The target is a DUF2493 domain-containing protein from Bacillota, and the sequence used here may represent just one domain of it. The binding site lies toward its C-terminal end, where a helix, an exposed strand edge and nearby loops form a continuous surface. A 63-residue minibinder was modelled against this site. Every structure described below, and every gain, loss or lack of change in binding, was estimated by computer rather than measured.

Target sequence: MRIAIVGSRDVKGFTLERMLPHIPPEATELVSGGAHGIDQMAEQAAQVLGLPIRIFRPDYKTNGRLAPLVRNRQIVEYADQIYAFWDNQSRGTAYTLKLCIEQDKPFRIIPLK

Starting binder sequence: MKKYEIKIADSKEEAIKAFFDFMDSGKTGVIIALLSPNVVSVFFFENGKIIDAWQIKIEELNQ

This is the structural model for those sequences.
Amino acid sequence: MRIAIVGSRDVKGFTLERMLPHIPPEATELVSGGAHGIDQMAEQAAQVLGLPIRIFRPDYKTNGRLAPLVRNRQIVEYADQIYAFWDNQSRGTAYTLKLCIEQDKPFRIIPLK
Amino acid sequence: MKKYEIKIADSKEEAIKAFFDFMDSGKTGVIIALLSPNVVSVFFFENGKIIDAWQIKIEELNQ
Repeated sequence: MRIAIVGSRDVKGFTLERMLPHIPPEATELVSGGAHGIDQMAEQAAQVLGLPIRIFRPDYKTNGRLAPLVRNRQIVEYADQIYAFWDNQSRGTAYTLKLCIEQDKPFRIIPLK
Repeated sequence: MKKYEIKIADSKEEAIKAFFDFMDSGKTGVIIALLSPNVVSVFFFENGKIIDAWQIKIEELNQ
């Protein structure tokens, strides 16, 4: 099962130890957007769990100012489930959740508090 | 005392609209969305902030 971990660039004190229990044991691959914050913590989680990780980075040369949107769509299409660790402020994460609703993609939101 | 709101959404468009409306209007309450023939999403809001939310496919229960 491909598990995408998305979320805020500011982790607001959220820790890897708090992230790990949310990752389902059926996970065979993690997926990340390669940004700071939650995306970087997902890379650490992959190392700890011994899982491969696939990173989708924005391609500004190909997609210009749409690169972050295209990247987010690639993540949603590739993953089986989306786990959003969200500060309730990031509009990028909010729009990723909109894509999940549109594509019938299972998701969970974990607020960073 | 804050008003607790309950929204039942019967389409993806309605669910998405309700999600942004609750967030932008600072609402406290729940959105329950009955989407595609086996997809349910639930969003719990407090003052326009999500405190818990998920979307599941019911068919996953038959595996």

In the starting model, the binder's first helix laid K12, I16, F19, F20 and M23 against the target's helix (A94 to E102) and W86. The binder's fourth strand paired with the target's strand through backbone hydrogen bonds, A53 to I109 and Q55 to F107. Binder residues S36 and V39 sat by the target's D104 loop. Throughout, residues numbered up to 63 belong to the binder, and higher numbers belong to the target. A script chose the substitutions, and each mutant was built on and compared with the incumbent, meaning the best design up to that point.

M23R, in the binder's first helix, outperformed the starting design in silico. The methionine had rested against target W86. The arginine instead lay along N88 and hydrogen bonded to its backbone, while binder G48 picked up a backbone hydrogen bond to the same residue. The F19 contact with A94 and the salt bridge from D24 to R91 were lost. Arginine is long and ends in hydrogen bond donors, so it probably suited a spot where a hydrophobic patch gives way to a polar loop. This mutant became the incumbent.

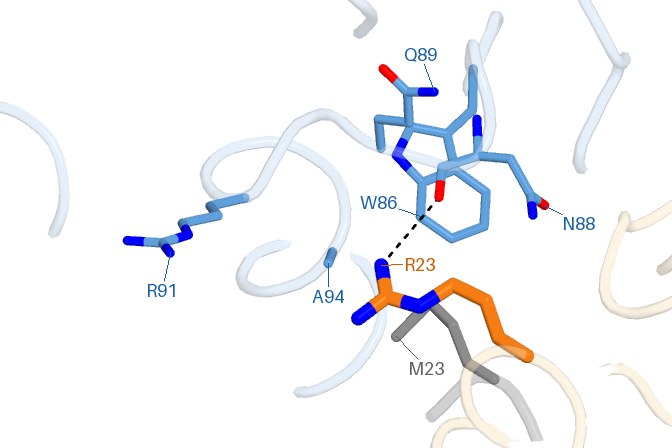
Close-up of M23R near target W86, N88 and R91, with the old side chain in gray, the new one in orange and target residues in blue. The close-ups each come from a single predicted structure, whose polar contacts are dashed; a bond that most other predictions lack is treated as absent in the text.

With F19L, a turn earlier in that helix, predicted affinity decreased sharply. The phenylalanine had been in contact with target W86, whereas the leucine only grazed I101. Other contacts along the helix went too: I16 with E102, F20 with A94, and the R23 hydrogen bond to N88. The likely explanation was that the large aromatic ring reached the tryptophan and helped seat the whole helix, which a shorter, branched side chain could not do. F19 stayed.

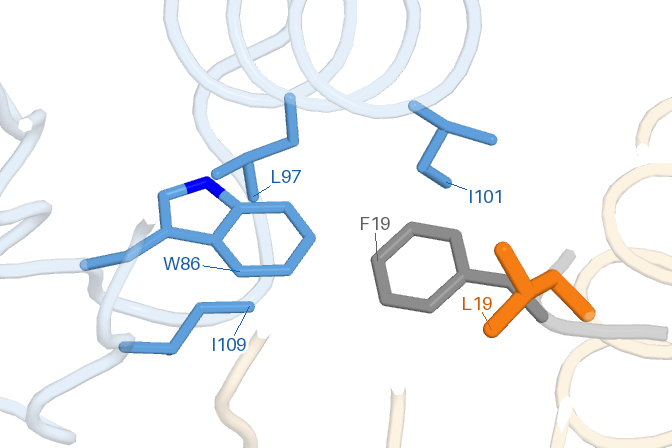
Close-up of F19L with target W86, L97, I101 and I109.

Q55R, in the binder's fourth strand, was predicted to impair binding severely. The glutamine had hydrogen bonded to the backbone of target C100 and K105 and leaned against F107, in addition to pairing with F107 through its main chain. The mutant could not be placed reliably on the target, so its contacts were unknown. A neutral amide can both donate and accept hydrogen bonds, and a longer, charged arginine plausibly could not fit the same niche. The substitution was discarded.

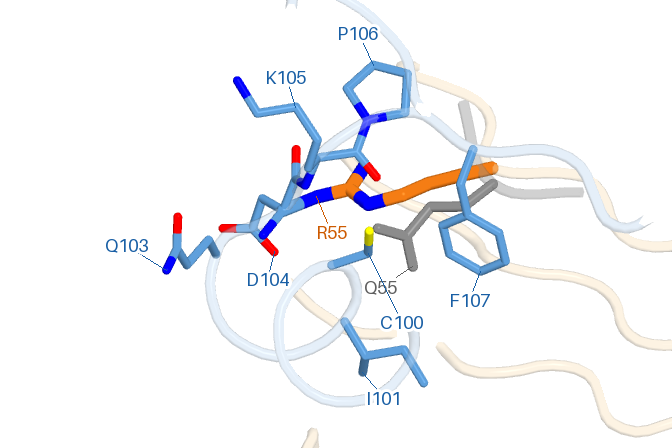
Close-up of Q55R with target C100, K105, F107 and their neighbors.

The combination V39N/G48Q/D52M/Q55M underperformed the incumbent by a wide margin in silico. Beforehand, V39 had touched target D104, G48 had made its backbone hydrogen bond to N88, and D52 had formed a salt bridge with R108. No trustworthy complex emerged for the mutant. Methionine could supply neither the charge of D52 nor the side-chain hydrogen bonds of Q55, but with four simultaneous changes the loss could not be assigned to any one. None was kept.

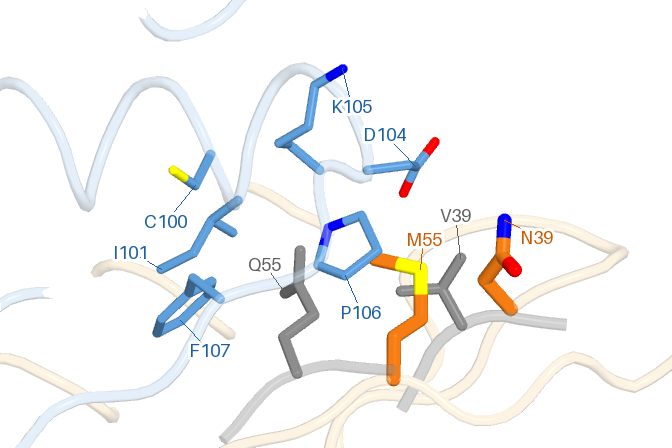
Close-up of Q55M and V39N with target C100, D104, K105, P106 and F107.

K12N, near the start of the first helix, left predicted affinity essentially unchanged. The lysine had lain against target I101 and E102, hydrogen bonded to the E102 backbone and formed a salt bridge with D104. The asparagine hydrogen bonded to the backbones of I101 and E102 and also to D104. Elsewhere, F19 gained contact with I109, while F43 lost I109, I50 lost W86 and K57 lost D104. This suggested that a neutral donor could serve about as well as a positive charge at the end of the target's helix. With nothing gained, the incumbent retained K12.

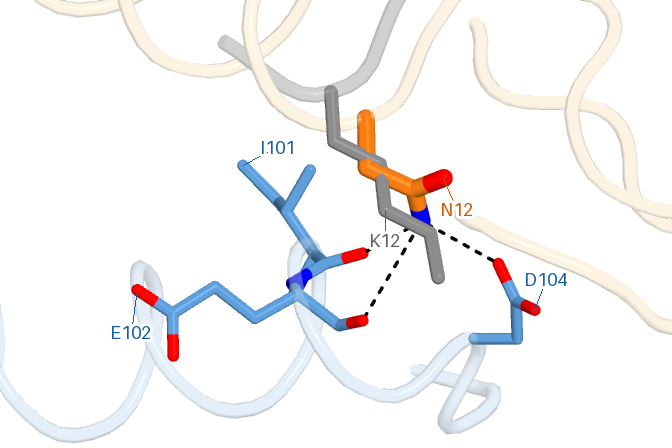
Close-up of K12N with target I101, E102 and D104.

Predicted affinity was far lower for S36P/V39Y/Q55I/I56E. In the incumbent, the loop residue S36 hydrogen bonded to target D104 and V39 sat against it, while I56 had no consistent partner. The mutant's binding mode was too uncertain to interpret. Proline lacks serine's hydrogen bond donors and isoleucine lacks glutamine's amide, so either could have contributed, as could the bulk of tyrosine or the added charge of glutamate. The incumbent stood.

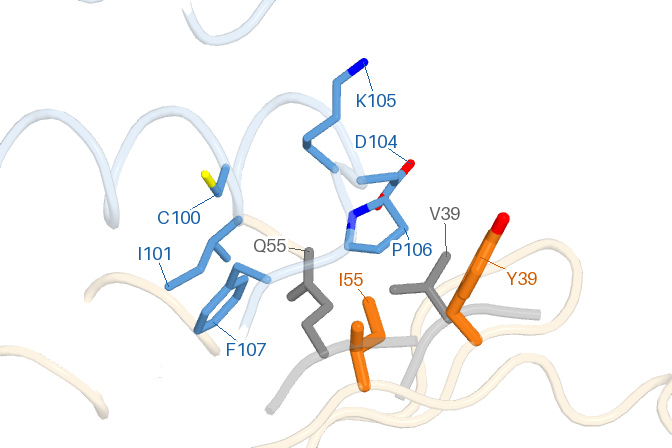
Close-up of Q55I and V39Y with target C100, D104, K105, P106 and F107.

For F19V/L35V/V39A/F43A, predicted affinity fell steeply. F19 had contacted target W86, L35 had brushed I101, V39 had touched D104, and F43, in the third strand, had covered F107 and I109. Every substitution shortened a hydrophobic side chain, and the model no longer settled on a dependable complex. Too little nonpolar bulk was a reasonable interpretation, consistent with F19L, although the individual effects were not separated. This set was dropped.

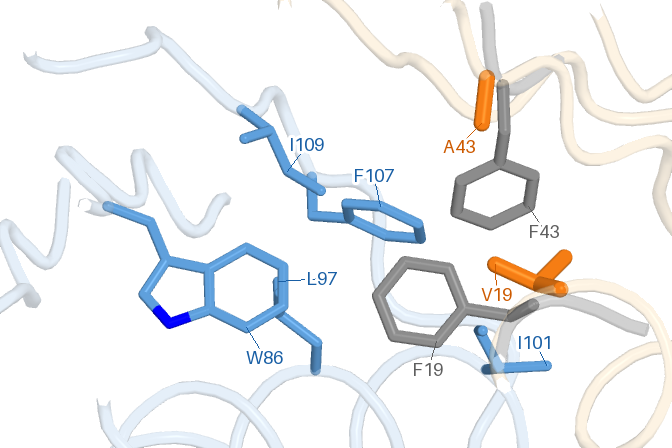
Close-up of F43A and F19V with target W86, L97, I101, F107 and I109.

R23L underperformed the incumbent in silico. The leucine turned to target W86, as the original methionine had, and gave up the arginine's contact and hydrogen bond with N88. The backbone hydrogen bond from G48 to N88 disappeared as well. Both hydrophobic residues tried here thus fared worse than arginine, supporting the inference that engaging the N88 loop was worth more than extra contact with the tryptophan. R23 was retained.

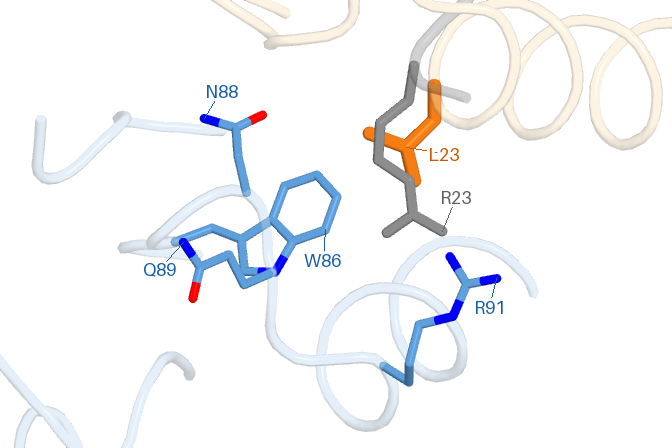
Close-up of R23L with target W86, N88, Q89 and R91.

L35P, in the binder loop preceding the third strand, was predicted to improve binding. The leucine had made only marginal contact with target I101, and the proline sat more firmly against it, while K57 lost its contact with D104. Proline restricts backbone motion and offers a compact nonpolar ring, so it may have held the loop in a favorable shape. The small contact changes did not establish the cause. This mutant took over as the incumbent, now carrying M23R/L35P.

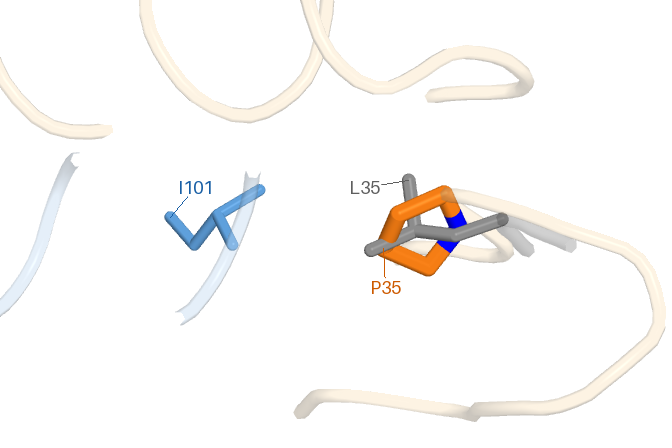
Close-up of L35P with target I101.

Predicted affinity increased with N38D/V39M/I50V/E60D. Where V39 had touched only target D104, the methionine also reached P106. V50 preserved the isoleucine's contacts with W86 and I109 and its backbone hydrogen bond to N88. D38 lost the asparagine's faint contact with D104, and position 60 made no lasting contact in either form. Around them, F19 gained I109, F43 shifted from I109 to I101, and P35 eased away from I101. The longer reach of methionine was one plausible benefit, but no substitution in this set was tested alone. All four passed into the new incumbent.

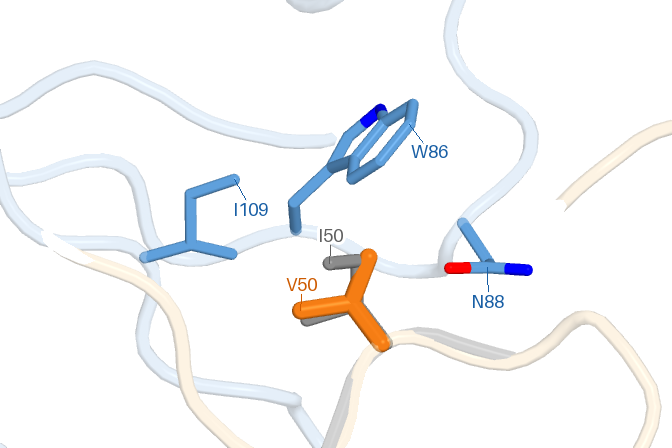
Close-up of I50V with target W86, N88 and I109.

F19M/S36P/M39Y/N62S was predicted to impair binding heavily. It replaced the aromatic ring that lay against target W86 and I109, the serine that hydrogen bonded to D104, and the methionine spanning D104 and P106. N62 had made no stable contact. The mutant had no credible docked arrangement, so the damage could not be localized, though losing the F19 ring had already been costly in isolation. The incumbent was unchanged.

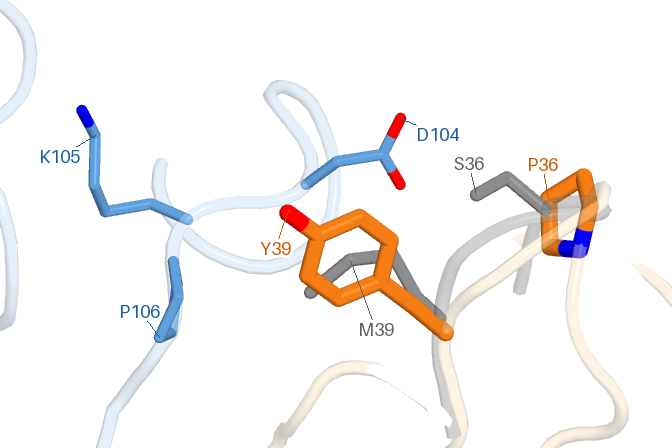
Close-up of M39Y and S36P with target D104, K105 and P106.

In silico, K12R/P35A/K49Q/A53I greatly underperformed the incumbent. K12 had engaged target I101, E102 and D104, P35 had skimmed I101, and K49 had rested against N88. A53 had lain against I109 while pairing with its backbone. The position of the mutant on the target was unresolved. A bulky isoleucine in place of that alanine might have crowded the paired strands, but the other substitutions could not be excluded as causes. None was carried forward.

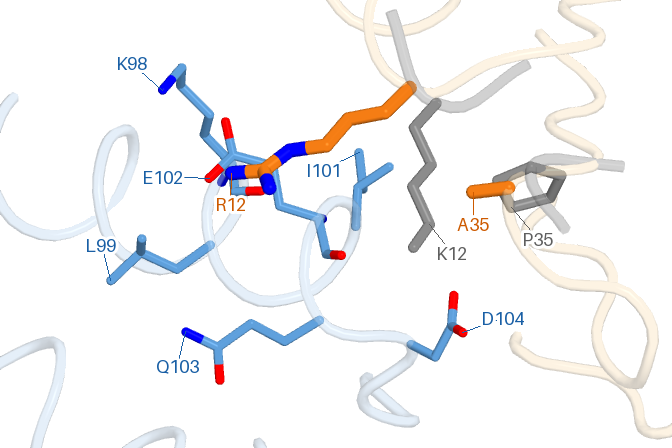
Close-up of K12R and P35A with target I101, E102, D104 and nearby residues, the mutant being overlaid on the earlier design's pose.

Predicted affinity was much lower with M39R, in the third strand. The methionine had contacted both target D104 and P106. The arginine stayed against D104 and hydrogen bonded to its backbone, but formed no salt bridge and no longer touched P106. K57 also lost P106, and F43 slipped from I101 back to I109. Since valine had served here without reaching P106, that lost contact seemed an incomplete explanation, and a large charged group may simply have been poorly accommodated. M39 remained.

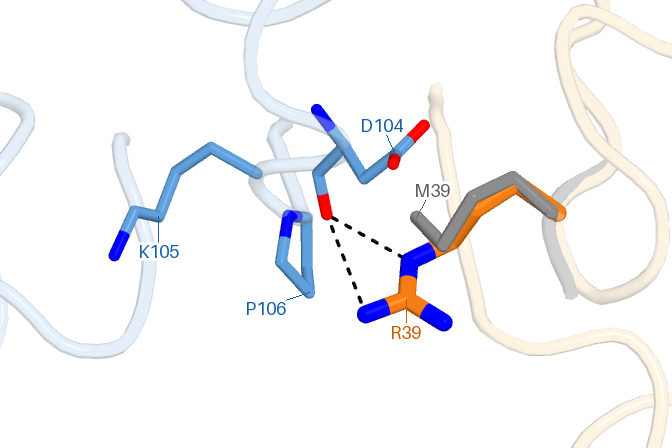
Close-up of M39R with target D104, K105 and P106.

Q55D caused a large decrease in predicted affinity. As with arginine at this position, no reliable complex was obtained. Aspartate is shorter than glutamine, and its carboxylate cannot donate hydrogen bonds to backbone carbonyls such as those of target C100 and K105. With both charges disfavored as single substitutions, and methionine and isoleucine appearing only in poorly performing combinations, the site appeared to need glutamine's reach and neutral amide. Q55 was kept.

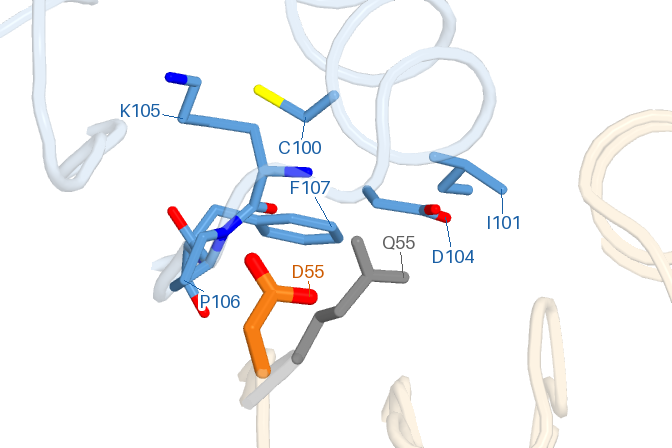
Close-up of Q55D with target C100, K105, F107 and their neighbors, the mutant being overlaid on the earlier design's pose.

I16L, in the first helix, was predicted to impair binding. The isoleucine had contacted K98, I101 and E102 on the target's helix. The leucine held on to K98 and I101 but lost E102, and F43 also lost contact with I101. The two side chains are isomers, so the difference probably came from shape, with isoleucine's branch near the backbone fitting this surface better. The incumbent kept I16.

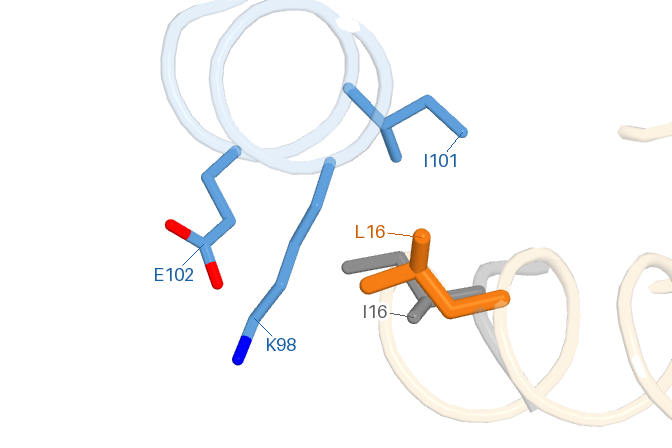
Close-up of I16L with target K98, I101 and E102.

With F19L/G48A/W54L/I56L, predicted affinity was far below the incumbent's. F19 had contacted target W86 and I109, and G48 had hydrogen bonded to N88 through its backbone. W54 had only lightly touched F107 and R108, as had I56 with P106. The mutant yielded no convincing bound structure. F19L alone had been very damaging in an earlier background and may have been sufficient here, leaving the effects of the other substitutions unknown. The set was not adopted.

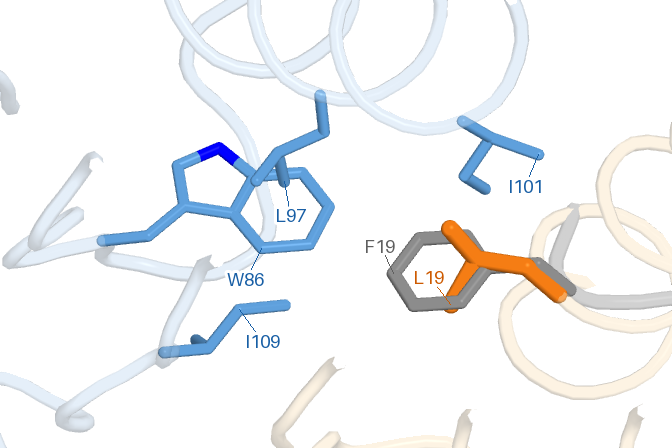
Close-up of F19L with target W86, L97, I101 and I109.

The best design overall was therefore M23R/L35P/N38D/V39M/I50V/E60D. Its predicted affinity was far higher than that of the starting binder, and its interface was modelled with confidence.

Final binder sequence: MKKYEIKIADSKEEAIKAFFDFRDSGKTGVIIALPSPDMVSVFFFENGKVIDAWQIKIEDLNQ

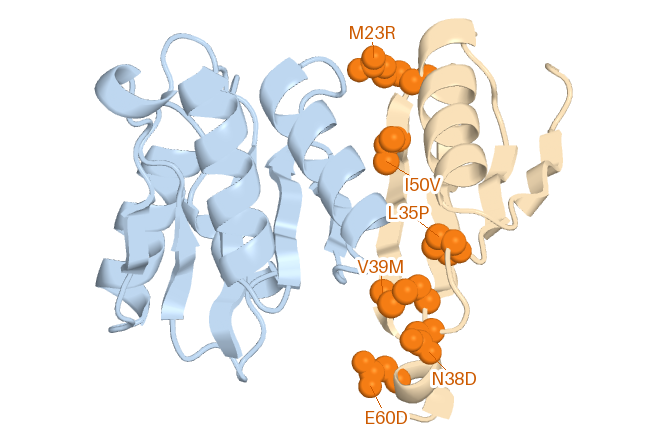
The whole final complex, with the target in pale blue, the binder in pale orange and the side chains that differ from the start as orange spheres.

Taken together, the predictions favored a binder that paired its fourth strand with target F107 and I109, with glutamine at 55 hydrogen bonding to the C100 and K105 backbone. On the first helix they favored isoleucine at 16 against the target's helix, phenylalanine at 19 against W86 and I109, and arginine at 23 reaching N88. Position 12 accepted either lysine or asparagine as a donor near E102 and D104. Proline was preferred to leucine at 35, and the best design had a hydrophobic methionine at 39 beside P106 and a valine at 50 against W86 and I109. S36, F43, G48, D52 and A53 also held contacts, but were never changed alone. The changes to avoid, according to the predictions, were a charge at 55, arginine at 39, and leucine at 16, 19 or 23.